Nanobody substitutions at an acidic site on a pyridoxamine 5'-phosphate oxidase family protein

A surface that mixes carboxylates with aliphatic side chains poses a chemical problem: a binder must cover the nonpolar groups without leaving the neighbouring charges stripped of water and unpaired. The site considered here was of this kind, spanning a helix, several strands and an acidic loop of a pyridoxamine 5'-phosphate oxidase family protein from Nitriliruptor. All structures were computed rather than measured, so every effect on binding is a prediction.

Target sequence, possibly one domain of the protein: MERPPRPGDLVSLDPERCVELLGAAPWVRIGFVADGAPSILPINVLLYDDAIFFRTAPGSKLGTAAASGTVAIEADGGDEDTRVGWSVLARGEASIVTDPDVKEALFALPFEPWALPDENFFWVRIDVASISGRQIVRE

Starting nanobody (VHH) sequence: QLQLVESGGGLVQAGGSMRLSCAASGSSGFVYSGWHRQAPGKQRELVAAIVLKFTRYDDSVKGRFTISRDNTKNTVYLQMNSLKVEDTAVYYCARGQFVRGKRQYYWGQGTQVTVSS

Here is the predicted structure of the unmutated complex.
């Protein structure tokens, strides 16, 4: 019989909690492959219509990788004083948003990225294939 | 304004099947769609959910119930097969979305499902 979690234990987060943390994060990190090597960059995301969306510039390494391919999204947070932290990892397939109705819906959302994008950007959809997370149990 | 309307409930004999529907109006782009139920004298419990694209089921309904959605109709369904008397409850639809980085949940008014022996 498994015992209940105790303070300091690392416990798995259910998908609902993972989505909550990911959607509330002020930024996330995207992992992708560029030039045969892994790369990680900070981005801002929207969770909408059962998917993850972000904006990127044409011609960037991220924009090229996001045209088609597997990407990872990671978010984490914590309190240095209490040493309690959490992390969420989503993996999925990225693709360029081309449907005009989807673009219109995304532009209508209140989305305020911490970094202002280039005036020429496109939206990328991530169809999430897996999502998982862990946190340290608090008192 | 967002409204969730459940339909499809009613009386069914044990061993029977029933499909519940929950249509949303006034908003779209949800990242959570689910069904909960509350039997008399019990707390509301999760039955099935779609979180992003991942389905989850309570152990008591696995293999008998199937959650699905139709994005063109902004509707989520619960197909209930091999119904048992213990499935008798008020079934509530729930949908979730993010507004300005905050998760918001919306609930339907509920539909009664009664399974007779």
């Amino acid at each position: 019989m498994e015992r209940p979690p105790r303070p300091g234990d690392l416990v798995s987060l259910d998908p609902e909690r993972c989505v909550e943390l990911l959607g509330a994060a002020p930024w996330v990190r995207i992992g992708f492959v560029a030039d045969g090597a892994p790369s990680i960059l900070p981005i801002n995301v929207l969770l909408y219509d059962d998917a993850i969306f972000f904006r990127t510039a044409p011609g960037s390494k991220l924009g090229t990788a996001a045209a088609s391919g597997t990407v990872a999204i990671e978010a984490d947070g914590g309190d240095e004083d209490t040493r309690v932290g959490w992390s969420v990892l989503a993996r999925g397939e990225a693709s360029i948003v081309t449907d005009p109705d989807v673009k219109e819906a995304l532009f209508a959302l209140p989305f305020e990225p911490w970094a202002l994008p280039d005036e020429n950007f496109f939206w990328v959809r991530i169809d999430v294939a897996s999502i998982s997370g862990r946190q340290i149990v608090r008192e | 304004q967002l409204q969730l309307v459940e339909s499809g409930g009613g009386l069914v004999q044990a061993g029977g099947s029933m499909r519940l529907s929950c249509a949303a109006s006034g908003s779209s782009g949800f990242v959570y769609s689910g069904w909960h139920r509350q039997a008399p004298g019990k707390q509301r419990e999760l039955v099935a959910a779609i979180v992003l694209k991942f389905t989850r089921y309570d152990d008591s309904v696995k293999g008998r119930f199937t959650i699905s959605r139709d994005n063109t109709k902004n509707t989520v369904y619960l197909q209930m097969n091999s119904l048992k008397v213990e499935d008798t409850a008020v079934y509530y639809c729930a949908r979730g979305q993010f507004v300005r980085g905050k998760r918001q949940y919306y609930w339907g008014q509920g539909t009664q499902v009664t399974v007779s022996s």

Residues were numbered sequentially along each chain, without an antibody numbering scheme. In each round, a substitution was made in the running best nanobody and the variant was compared with that parent.

1. S28D, in CDR1, ranked about level with the starting design, which remained the running best. The binder's Ser28 had only grazed target Tyr48, whereas aspartate formed a hydrogen bond to it. A bond at the rim of an interface competes with water, which may be why it brought no net benefit.

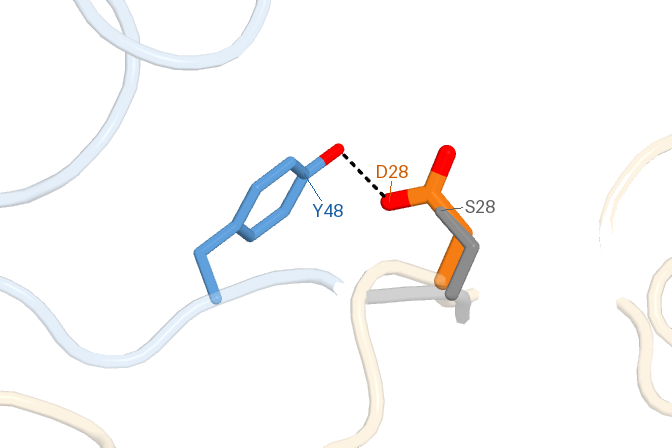
S28D beside target Tyr48, with the old side chain in gray, the new one in orange and the target in blue, as in all close-ups. Dashes in these pictures mark polar contacts in a single prediction; the discussion ignores those that don't recur across predictions.

2. K53G, in CDR2, gave a predicted gain and was carried forward. The salt bridge from Lys53 to target Asp127 was lost, and Gly53 made a backbone hydrogen bond to target Asp50. The adjacent binder residue, Leu52, gained its own backbone hydrogen bond to Asp50 and new packing against target Leu47 and Ala51. Glycine's conformational freedom probably let the loop settle more closely, outweighing the lost charge pair.

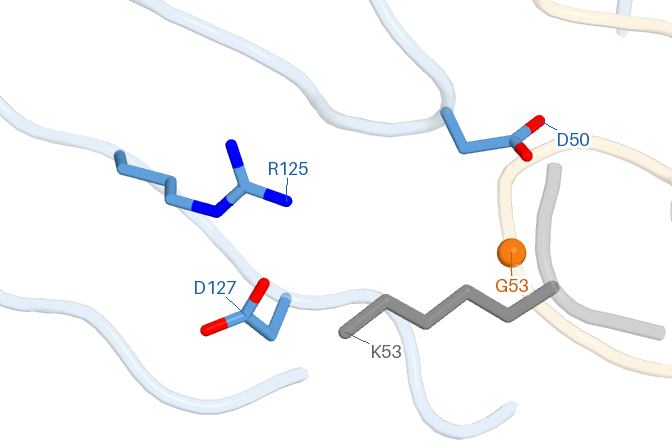
K53G with target Asp50, Arg125 and Asp127.

3. S28T left predicted affinity essentially unchanged and was not kept. Like serine, threonine at this CDR1 position made only marginal contact with target Tyr48, so its extra methyl group apparently found little to cover.

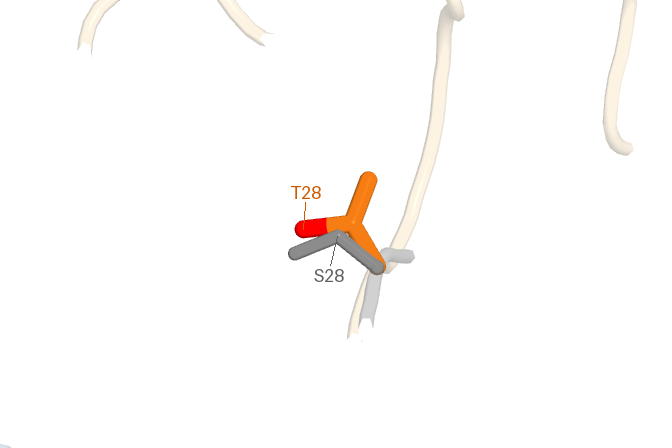
S28T, with no target residue near enough to be drawn.

4. With F30Y, in CDR1, the modelled interaction got weaker, and Phe30 stayed. In the running best, the backbone of Phe30 was hydrogen-bonded to the backbones of target Asp49 and Asp50. Tyr30 kept only the link to Asp50, and the binder's Arg100 lost its packing against target Pro110. Because position 30 bound through its main chain, the added hydroxyl presumably acted indirectly, perhaps by shifting the loop.

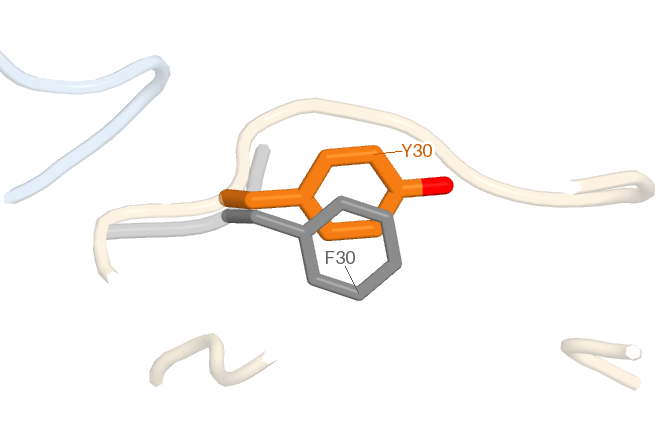
F30Y, with no target residue within drawing range.

5. R103L, in CDR3, ranked higher and became part of the running best. Arg103 had donated a hydrogen bond to the backbone of target Glu16 and rested against Glu20. Leucine retained just the Glu20 packing, and the contact between binder Arg100 and target Pro110 disappeared. These contacts did not explain the gain, although a shorter, less flexible side chain may have been cheaper to hold against the helix.

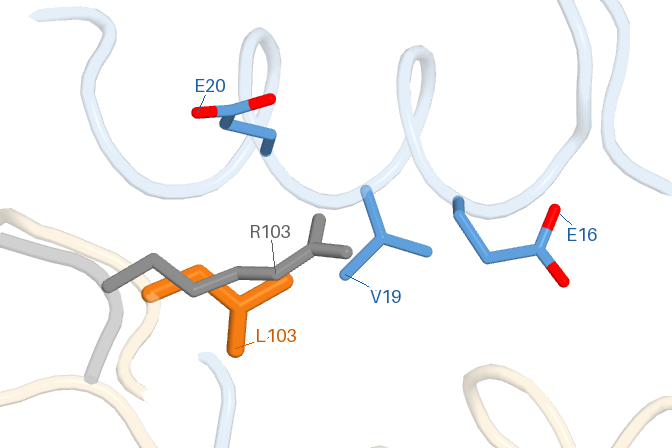
R103L with target Glu16, Val19 and Glu20.

6. Predicted affinity fell with Y105L, also in CDR3, and the substitution was dropped. Both tyrosine and leucine merely brushed target Glu16, so direct contacts offered no explanation. The aromatic ring may have helped to support the binder's own loop.

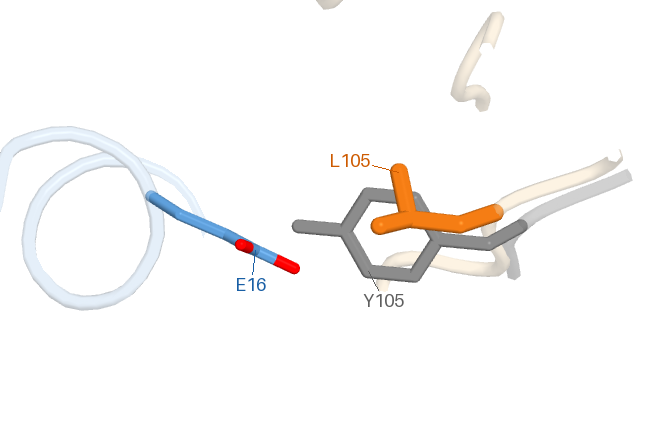
Y105L beside target Glu16.

7. F98Y, in CDR3, produced a predicted loss, so Phe98 was retained. Its ring had lain against Val19, Glu20 and Gly23 of the target helix and against Leu47 on a nearby strand. Tyrosine still packed against Gly23 and Leu47 and made hydrogen bonds to the backbone of Val19, Glu20 and Gly23, but gave up the packing with Val19 and Glu20. A helical backbone is largely satisfied by its own hydrogen bonds, so the new ones probably did not repay the cost of burying a hydroxyl.

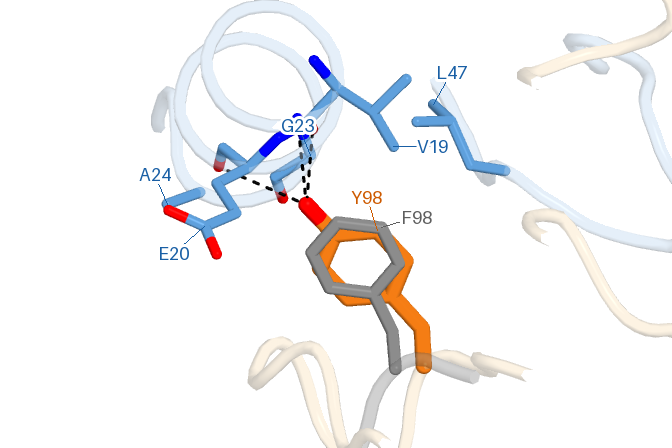
F98Y with target Val19, Glu20, Gly23, Ala24 and Leu47.

8. The modelled interface deteriorated sharply with I50P, in CDR2, which was discarded. Ile50 had made only glancing contact with target Asp50, and proline made no persistent contact at all. The effects spread further: binder Leu52 lost its packing against target Leu47 and Ile52, while binder Arg56 left target Pro15 and gained a salt bridge to Asp14. Proline restricts the backbone and lacks an amide hydrogen, so it probably distorted the segment that presented these side chains.

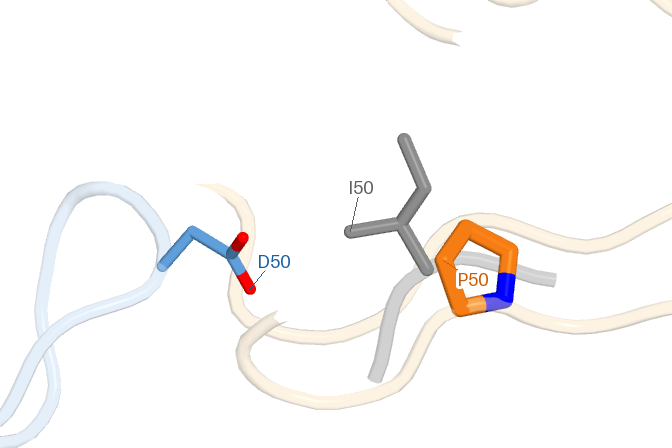
I50P beside target Asp50.

9. G29M, in CDR1, ranked far lower and was not carried forward. Gly29 had formed a main-chain hydrogen bond with the backbone of target Asp49. Methionine replaced this with packing against target Tyr48 and Leu109, and binder Val31 gained contact with target Val19. The added nonpolar contact did not compensate, suggesting that the backbone pairing, or a loop shape permitted by glycine, mattered more.

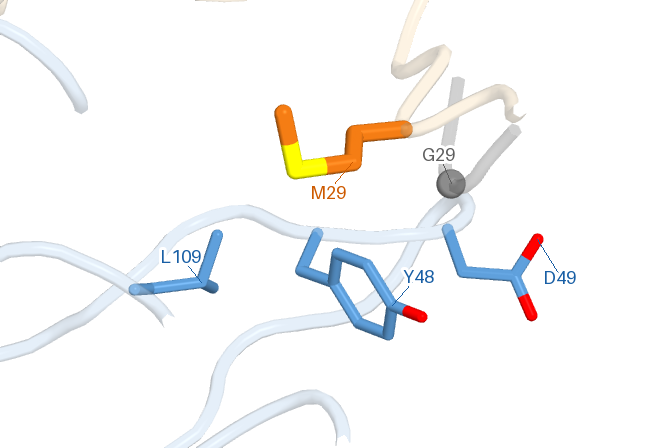
G29M with target Tyr48, Asp49 and Leu109.

10. L52H, in CDR2, caused a large predicted loss, and the running best stood. The binder's Leu52 had nestled among target Val19, Leu47, Asp50, Ala51, Ile52 and Val128, with a backbone hydrogen bond to Asp50. The histidine variant could not be placed reliably on the target, so its contacts were unknown. A flat, polar imidazole was plausibly a poor match for this largely aliphatic pocket.

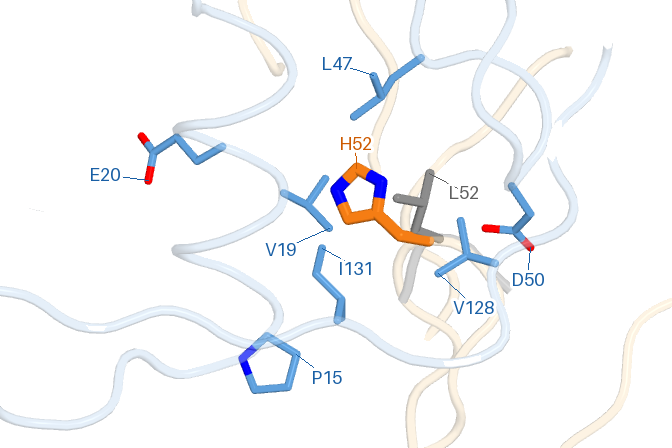
L52H, overlaid on the earlier design's pose, with target Pro15, Val19, Glu20, Leu47, Asp50, Val128 and Ile131.

11. Predicted affinity rose with F54I, in CDR2, and this variant became the running best. In its parent, Phe54 had packed only against target Ala129, whereas isoleucine lay along the strand across Val128, Ala129, Ser130 and Ile131. Phenylalanine had reached the same stretch in the starting design, so the compact, branched side chain may have been a better fit specifically for the loop as altered by K53G.

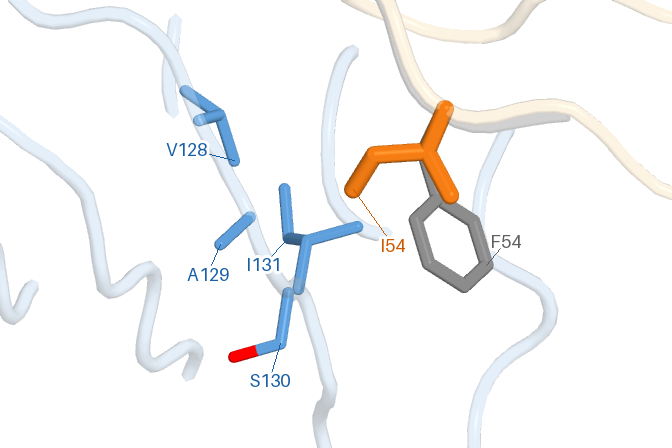
F54I with target Val128, Ala129, Ser130 and Ile131.

12. I50K, in CDR2, made no appreciable difference to the ranking and was not adopted. Lysine, like isoleucine, only skimmed target Asp50 and formed no salt bridge, while binder Leu52 lost its backbone hydrogen bond to that residue. Tolerance of so different a side chain supported the inference that proline had acted through the backbone in round 8.

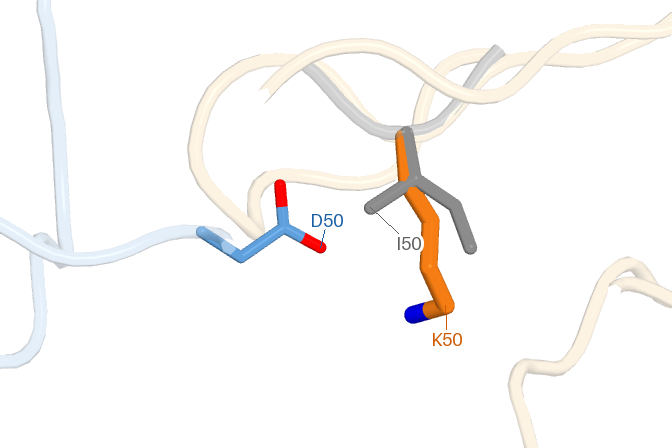
I50K beside target Asp50.

13. With S28V, in CDR1, the modelled interaction was about as strong as before, and serine was kept. Valine, too, scarcely reached target Tyr48. The similar results for serine, aspartate, threonine and valine suggested a peripheral position with little chemical preference.

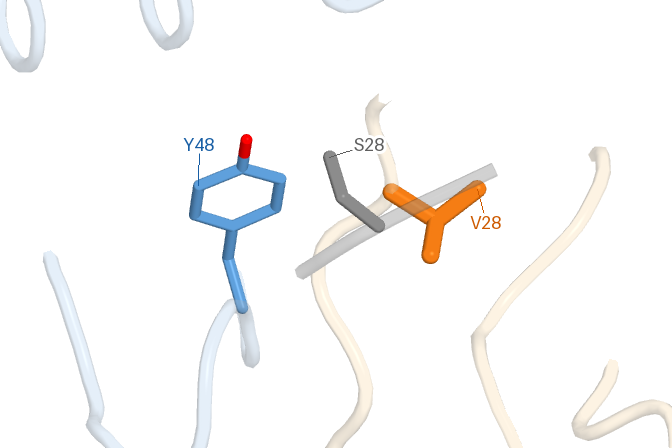
S28V beside target Tyr48.

14. G101Q, in CDR3, yielded neither a predicted gain nor a loss, leaving the running best in place. Gly101 had been in faint contact with target Gly23 and Ala24. Glutamine packed against Ala24 and hydrogen-bonded to its backbone, but binder Phe98 lost its packing against target Glu20. The changes may have offset each other.

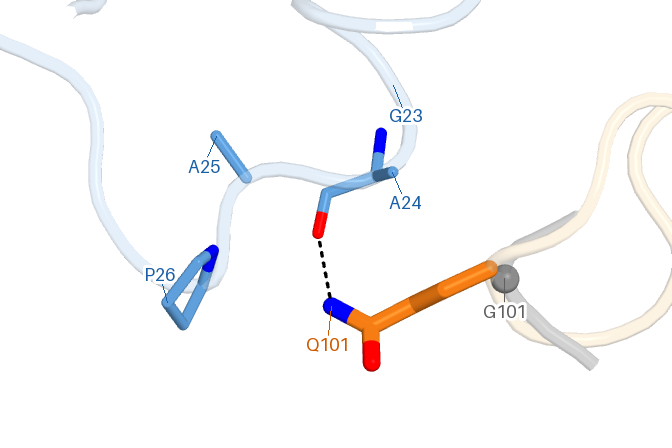
G101Q with target Gly23, Ala24, Ala25 and Pro26.

15. F30H, in CDR1, ranked alongside the running best and was not retained. In this parent, the Phe30 backbone paired only with that of target Asp50, while His30 paired with Asp49 as well. The extra bond brought no evident benefit, which cautioned against blaming the tyrosine result in round 4 solely on its loss.

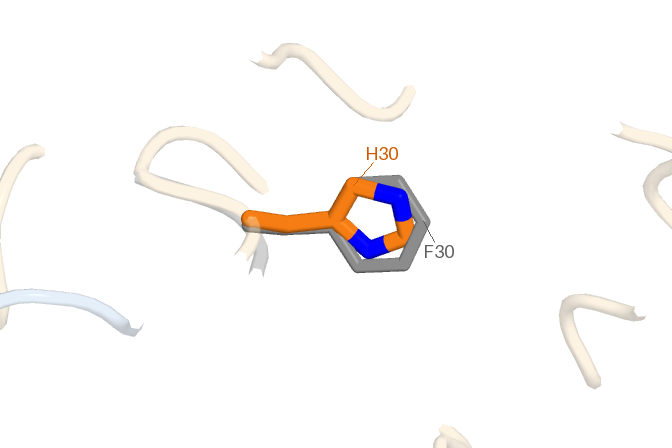
F30H, with no target residue close enough to be shown.

The best design overall was K53G/F54I/R103L, which ranked far higher than the start and had a confidently predicted interface.

Its sequence: QLQLVESGGGLVQAGGSMRLSCAASGSSGFVYSGWHRQAPGKQRELVAAIVLGITRYDDSVKGRFTISRDNTKNTVYLQMNSLKVEDTAVYYCARGQFVRGKLQYYWGQGTQVTVSS

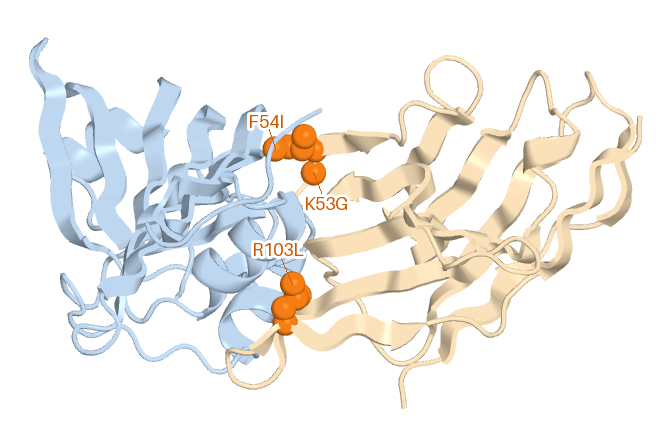
The whole final complex, with the target in pale blue, the binder in pale orange and the K53G/F54I/R103L positions as orange spheres.

Taken together, the predictions favored a binder with a nonpolar core: leucine at position 52 in the aliphatic pocket, phenylalanine at 98 against the helix and isoleucine at 54 along the strand. Binder Val31 and Val51 added packing but were not varied. The target's acidic loop was engaged through the binder's backbone at positions 29, 30, 52 and 53, with glycine preferred at 29 and 53 over the alternatives compared. Binder Arg56 formed a salt bridge with target Glu16, and framework Arg69 with target Asp49 and Asp50, although neither arginine was tested. Positive charge was not favored everywhere on this acidic site, since glycine outranked lysine at 53 and leucine outranked arginine at 103.

The predictions weighed most heavily against histidine at binder position 52, proline at 50 and methionine at 29, and also against tyrosine at 30 or 98 and leucine in place of Tyr105. Positions 28 and 101 tolerated the substitutions tried without rewarding them. In these models, the target favored close nonpolar fit and undisturbed backbone pairing over additional side-chain hydrogen bonds.